User: The target is the guanine nucleotide exchange factor MSS4: MDDSKPTSSPEGPVDPSLVSEDGKNVKAVLCQRCGSKVLCPGMAVFAEKELFLPSMRKKTSIGQSDGTLDGDTLMAHWLVDDMYTFENVGFTKDVGKVKYLICADCEIGPIGWHCLDDKKSFYVALDRVNHE
The starting nanobody is: EVQVVESGGGLVQPGGSLRLSCAASGFTDPGSTHNIGWYRQAPGNQHERVAIIFRAGSTRYPDSVKGRFTISRDNAKNTGYLQMNSLKSEDTAVYYCAARDFFDVDYDYWGQGTQVTVSS

The two are predicted to dock like this:
């Protein structure tokens, strides 16, 4: 309803109805391309963290040379502490100390980010998924 | 090393049924650490995914087989199954099982395939 105005950032304000009183995702989290489920309701905690995600593309391009110059710095994320909490997510090969998350069904991404040195923190960007 | 072996193919009449098995071995973390997919290829065609069961248990099917094919898995045996019912001549193909590592999607492990022939 209030998406009528552009901002200087591609990442708009977080709709407060997406986050429960205890900070969890009220709605299921879905792939924007194929609708495959990423997270069931209530399985992740809202977190703010400044993360750079390369632009969305098929998995074969993620983490390649020219892809690292193009992307978004995003603040709003769904945070889980166990990678097996995700439904239909896959991880890319290591890119330095990072793995990116993709849709396991249609293989687009990155939709998320994981630092190998921080074993219990897995992030999915709100702007890279749908909520239903 | 990771190995994937299909079995259960054969010759069947239209309307018949077959159950394919996909035995995976060599994974260091057995159980539900991989997705299992079934693909088929007829001569001269591109391969087609006919079923997938994700690590978390959800399944997807294309319209061409939905309602006739059912994928399942037994994580204790590291084995996937494809139950194929109401088979049609159009289902004739080599069927391949593929396992994909959850933690690195660039690692796909494919079997050599099993022939399914549907003819009277």
């Amino acid at each position: 309803m209030d998406d009528s105005k552009p901002t200087s950032s591609p990442e708009g304000p977080v709709d407060p109805s997406l986050v429960s009183e205890d900070g969890k995702n009220v709605k299921a989290v879905l792939c924007q391309r194929c609708g495959s489920k990423v997270l069931c309701p209530g399985m992740a905690v809202f977190a703010e963290k400044e993360l750079f995600l390369p632009s969305m593309r098929k998995k074969t391009s993620i983490g390649q040379s020219d892809g690292t110059l193009d992307g978004d710095t995003l603040m709003a994320h769904w945070l889980v502490d166990d990678m097996y909490t995700f439904e239909n997510v896959g991880f890319t090969k290591d890119v330095g100390k990072v793995k990116y998350l993709i849709c396991a069904d249609c293989e687009i991404g990155p939709i998320g980010w994981h630092c190998l040195d921080d074993k219990k923190s897995f992030y999915v960007a709100l702007d890279r998924v749908n909520h239903e | 090393e990771v190995q994937v072996v299909e079995s259960g193919g054969g010759l069947v009449q239209p309307g018949g049924s077959l159950r394919l098995s996909c035995a995976a071995s060599g994974f260091t973390d057995p159980g539900s650490t991989h997705n299992i997919g079934w693909y088929r290829q007829a001569p001269g065609n591109q391969h087609e995914r006919v079923a997938i069961i994700f690590r978390a248990g959800s399944t997807r099917y294309p319209d061409s087989v939905k309602g006739r094919f059912t994928i399942s898995r037994d994580n204790a045996k590291n084995t996937g199954y494809l139950q194929m019912n109401s088979l049609k001549s159009e289902d004739t193909a080599v069927y391949y099982c593929a396992a994909r590592d959850f933690f690195d999607v660039d690692y796909d492990y494919w079997g050599q395939g099993t022939q399914v022939t549907v003819s009277s």
Where do they meet?

Model: The nanobody's CDR2 lies against target Y84, F86, E87, N88, A104 and D105. CDR3 pairs with the backbone of target F91 and covers nearby hydrophobic residues. Numbering is sequential along each chain, not by an antibody scheme. All structures and outcomes here are computed, not measured.

User: What does A56->K do?

Model: A56 in CDR2 rests against target E87. The mutation is predicted to boost binding and is carried forward. Lysine forms a salt bridge with E87 and hydrogen bonds to the target backbone at Y84, T85 and F86, so a positive charge probably suits this cluster of oxygens.

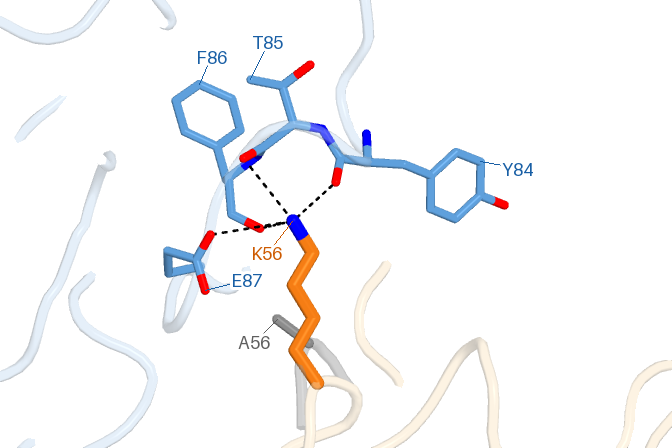
A56->K, with the old side chain gray, the new one orange and target Y84, T85, F86 and E87 blue. Here and below, any dashes link polar atoms that lie close in one sampled model; the discussion ignores those that don't recur across predictions.

User: And F102->H on top of that?

Model: F102 in CDR3 contacts target M83, V89 and F91 and pairs with F91's backbone. Histidine is expected to hurt, so phenylalanine stays. A hydrogen bond to V89's backbone replaces those contacts, apparently a poor exchange for hydrophobic packing.

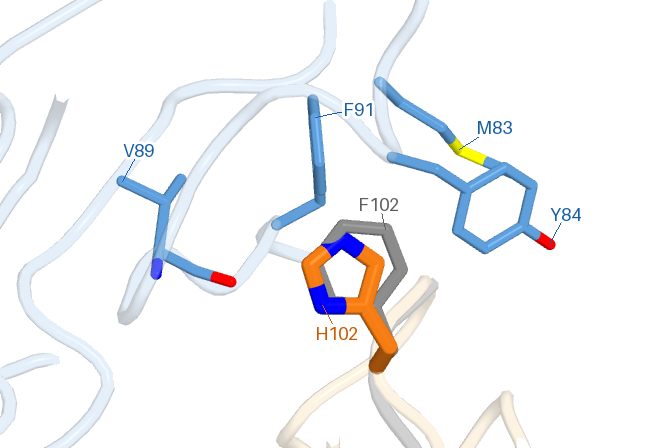
F102->H beside target M83, Y84, V89 and F91.

User: What about D104->S?

Model: The binder's D104, in CDR3, lies against target K93 and hydrogen-bonds to its backbone. This mutant is expected to be a much weaker binder. Serine only grazes target F91 and K99, and binder F102 loses its backbone pairing, suggesting that aspartate helps position the loop.

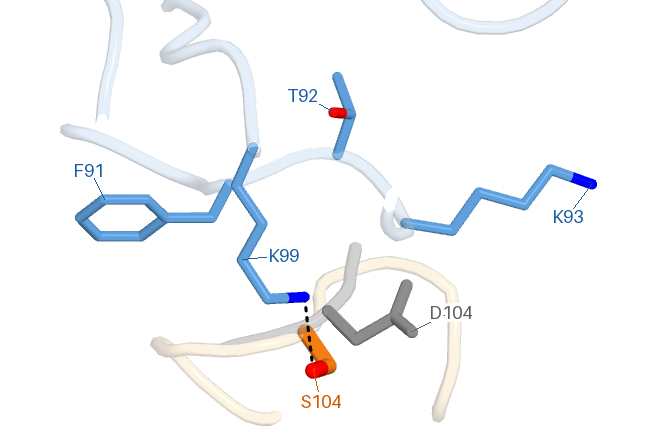
D104->S near target F91, T92, K93 and K99.

User: How does F54->K fare?

Model: F54 in CDR2 sits against target N88, A104 and D105. Lysine is predicted to diminish binding sharply. The mutant cannot be placed reliably, so its contacts are unknown; the flat, nonpolar ring may be needed for a close fit.

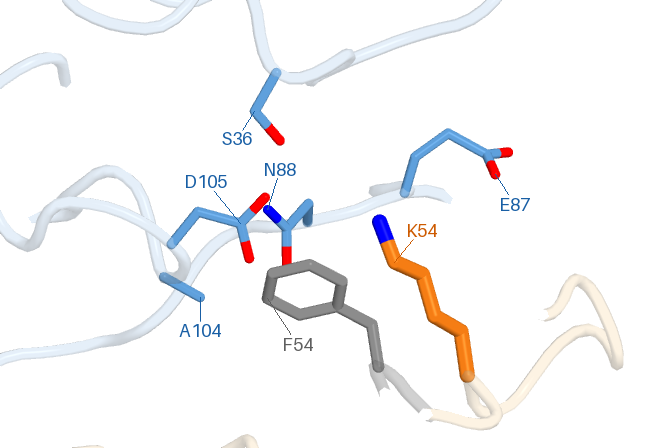
F54->K with target N88, A104 and D105.

User: And F54->Y?

Model: Replacing the same ring against target N88, A104 and D105 with tyrosine is predicted to be very harmful. No dependable arrangement emerges. Perhaps the site cannot accommodate even an added hydroxyl.

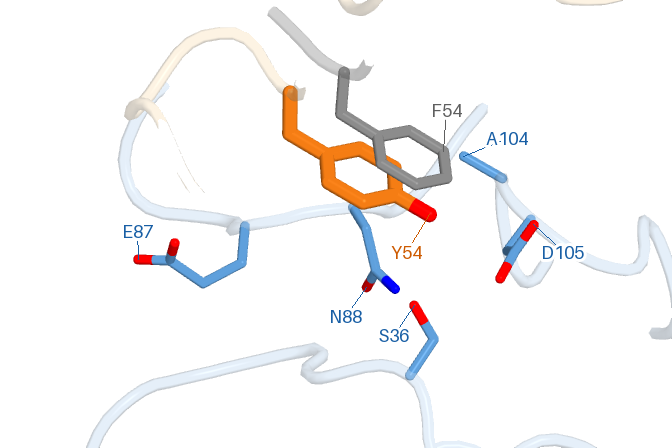
F54->Y with target N88, A104 and D105.

User: What happens with D104->T?

Model: This replaces the aspartate bonded to target K93's backbone, and is expected to hurt badly. The complex is too uncertain to read contacts from, but threonine, like serine, may fail to hold the loop in place.

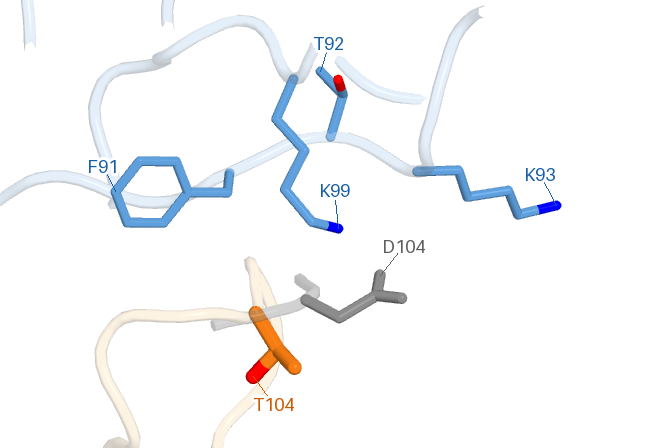
D104->T near target F91, T92, K93 and K99.

User: What about F103->M?

Model: F103 in CDR3 touches target M83, and its backbone hydrogen-bonds to target K99. The mutant is expected to be a stronger binder and becomes the best design so far. Methionine keeps the M83 contact without the K99 bond. Its flexibility may ease the fit, though the contacts don't explain the gain.

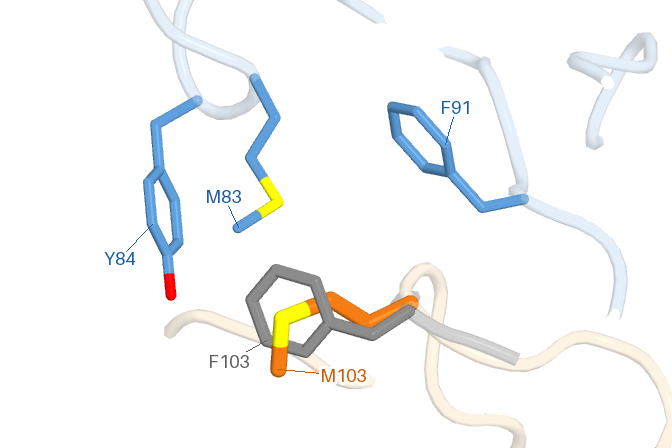
F103->M beside target M83, Y84 and F91.

User: With K56 and M103 in place, what does D104->Y do?

Model: Here D104 only brushes target F91, T92 and K93. The mutation is predicted to diminish binding greatly. Tyrosine scarcely reaches target K99, and binder F102 again loses its backbone pairing, consistent with aspartate supporting the loop's shape.

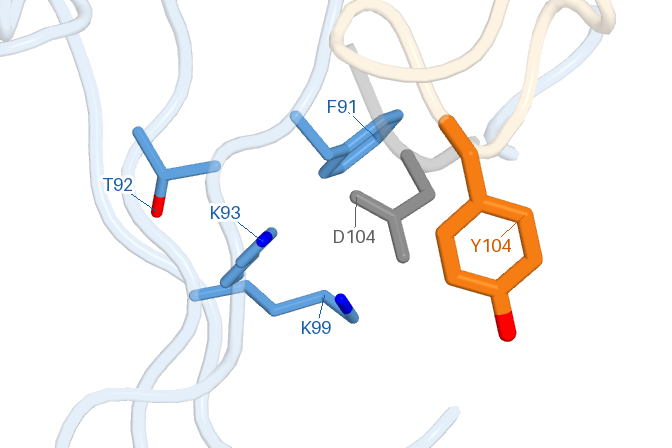
D104->Y near target F91, T92, K93 and K99.

User: How about R55->H?

Model: R55 in CDR2 lies along target Y84 and hydrogen-bonds to the backbones of Y84 and F86. A far weaker binder is expected. Histidine bonds to target E87's backbone instead, probably lacking the reach to reproduce arginine's contacts.

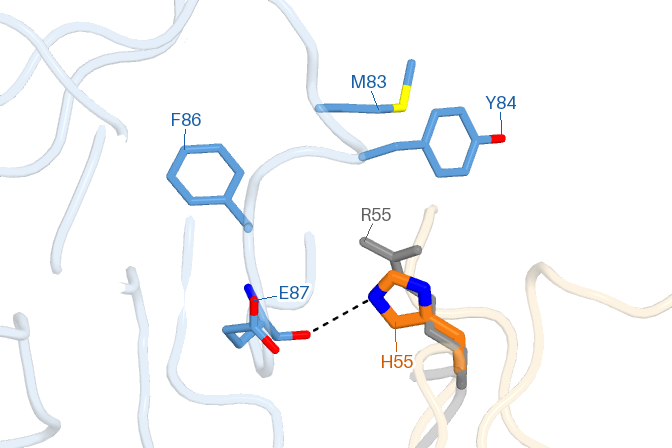
R55->H beside target Y84, F86 and E87.

User: What does F54->Y do in this background?

Model: F54 still meets target N88, A104 and D105. Tyrosine is again expected to hurt severely. The binder's placement is unresolved, so the hydroxyl seems no better tolerated here.

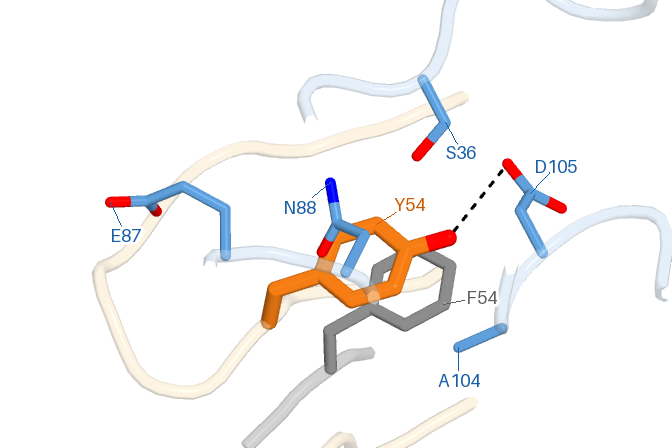
F54->Y with target N88, A104 and D105.

User: And S58->F together with V105->W?

Model: S58 in CDR2 hydrogen-bonds to target N88. V105 in CDR3 contacts target K59, G90, F91 and I102, and its backbone bonds to K59 and F91. The pair is predicted to be harmful. Phenylalanine loses the N88 bond, while tryptophan keeps the F91 pairing and reaches target A104 and E107 but gives up K59. Either mutation could be responsible.

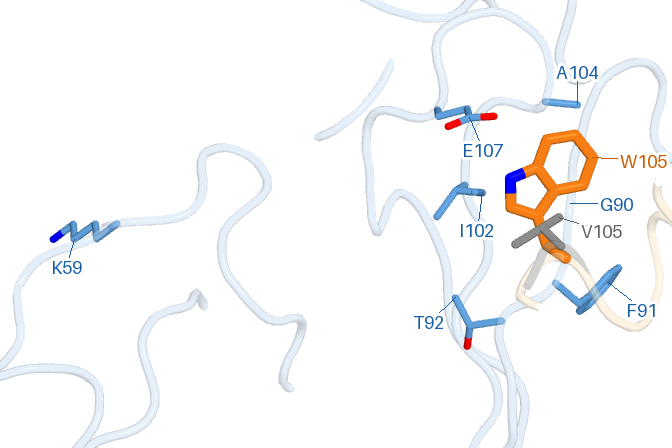
V105->W among target K59, G90, F91, I102, A104 and E107.

User: What about F102->M?

Model: In the best design so far, F102 covers target M83, Y84 and F91. This mutant is expected to be a weaker binder. Methionine retains the packing and backbone bond with F91 but loses M83 and Y84, suggesting that this patch favors a broad, nonpolar ring.

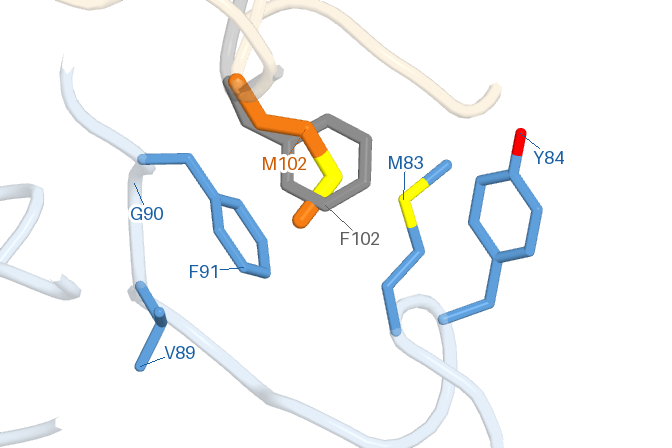
F102->M beside target M83, Y84 and F91.

User: How does R55->Y with M103->Y fare?

Model: R55 bonds to the target backbone at Y84 and F86, and M103 touches target M83. Together the mutations are predicted to diminish binding substantially. Y55 still lies against Y84 but loses the hydrogen bonds, while Y103 adds contacts with target F91 and K99. The lost arginine bonds may dominate, as with histidine, but the effects aren't separated.

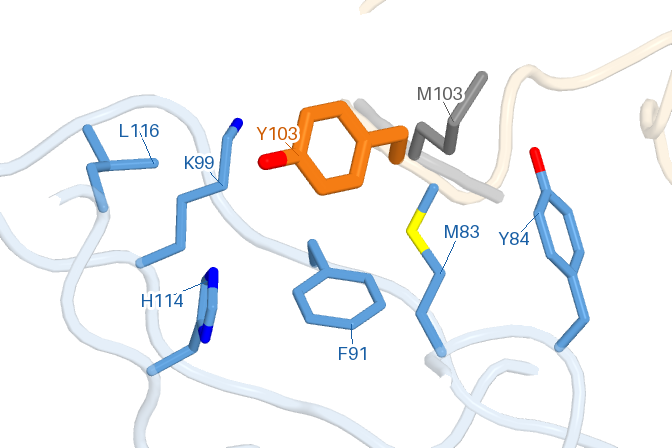
M103->Y near target M83, Y84, F91 and K99.

User: What does V105->G do?

Model: V105 nestles among target K59, G90, F91 and I102. Glycine is expected to hurt greatly. It makes only glancing contact, and binder positions 102 and 105 both lose their backbone bonds to F91. Valine likely supplies packing and keeps the loop stiff enough to pair.

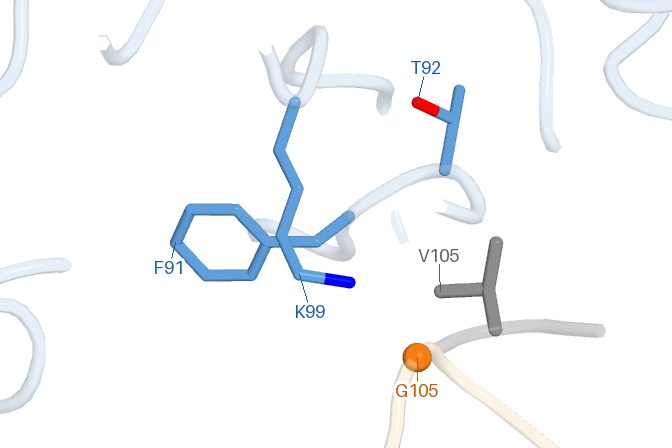
V105->G near target F91, T92 and K99, with the old binder laid onto the new pose.

User: And S32->P with T33->I?

Model: In CDR1, S32 skims target Y84 and T33 rests against it. The combination is predicted to be very harmful. Proline remains marginal, isoleucine makes no lasting contact, and binder R49, K56 and R60 each lose a bond to the target backbone, although M103 gains contacts. A reshaped CDR1 may shift the binder, through either mutation or both.

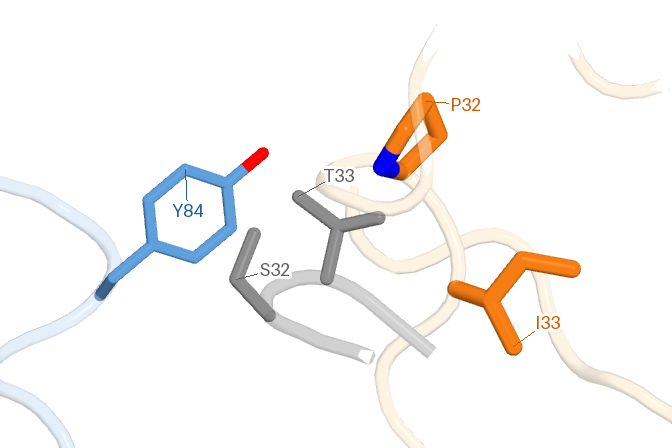
S32->P and T33->I near target Y84, with the old binder laid onto the new pose.

User: What about R60->Q?

Model: R60 in CDR2 forms a salt bridge with target D105 and bonds to target C34's backbone. The mutant is expected to be a much weaker binder. Its position on the target is uncertain, plausibly because the shorter, neutral glutamine cannot replace that salt bridge.

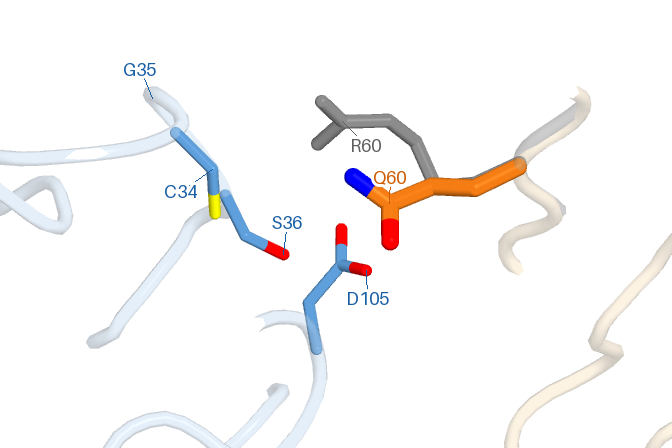
R60->Q near target C34, G35, S36 and D105, with the mutant laid onto the earlier design's pose.

User: What happens with F54->S?

Model: This puts a small, polar side chain in place of the ring that rests on target N88, A104 and D105. It is predicted to diminish binding markedly. No trustworthy model of the complex results, but together with lysine and tyrosine, serine suggests that this spot needs both the shape and the nonpolar character of phenylalanine.

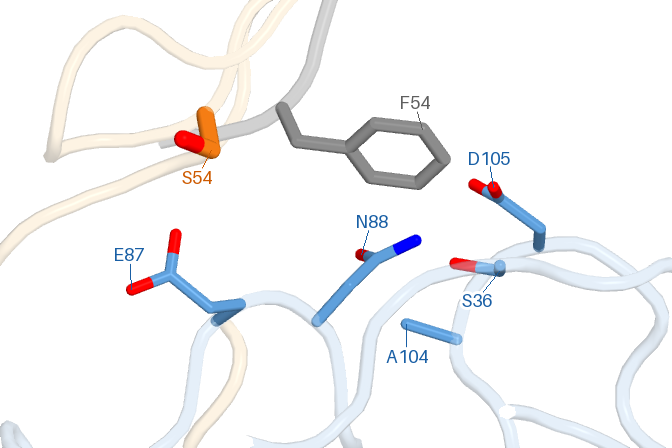
F54->S with target N88, A104 and D105.

User: How about D29->N with G31->F?

Model: Both are in CDR1, where D29 hardly reaches target Y84 and G31 has no persistent contact. The pair is expected to help and is kept. Neither new residue steadily touches the target, so contacts don't explain the gain, and neither mutation can be credited alone.

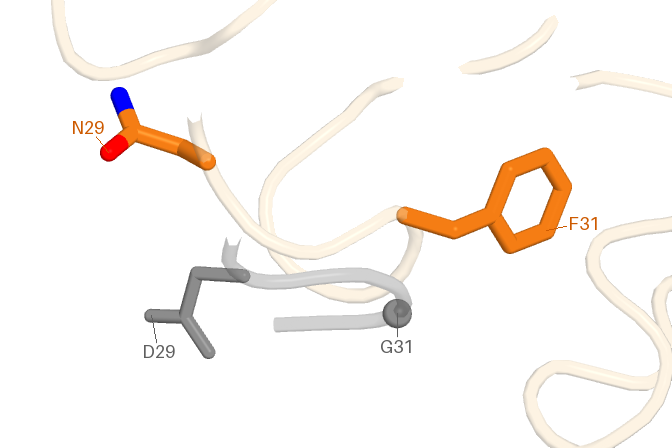
D29->N and G31->F, with the old binder laid onto the new pose and no target residue close enough to draw.

User: Which design is best overall, and what does this target want?

Model: The best carries D29->N, G31->F, A56->K and F103->M, and is expected to be a far stronger binder than the start, with a confidently predicted interface.
Its sequence is: EVQVVESGGGLVQPGGSLRLSCAASGFTNPFSTHNIGWYRQAPGNQHERVAIIFRKGSTRYPDSVKGRFTISRDNAKNTGYLQMNSLKSEDTAVYYCAARDFMDVDYDYWGQGTQVTVSS

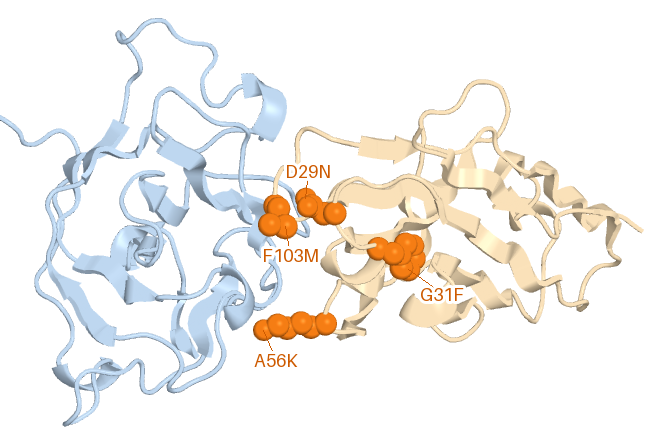
The final complex, with the target pale blue, the binder pale orange and side chains that differ from the start as orange spheres.

The predictions favor long, positive side chains facing the target's acids and backbone oxygens: binder R49 and R60 at target D105, R100 at E107, and R55 and K56 along Y84 to E87. They favor phenylalanine at binder 54 and 102 for nonpolar packing, methionine over phenylalanine at 103, and D104 and V105, which appear to keep CDR3 paired with target F91. They argue against polar replacements at 54, even tyrosine, against giving up the arginines at 55 and 60, and against changes that loosen CDR3's backbone pairing.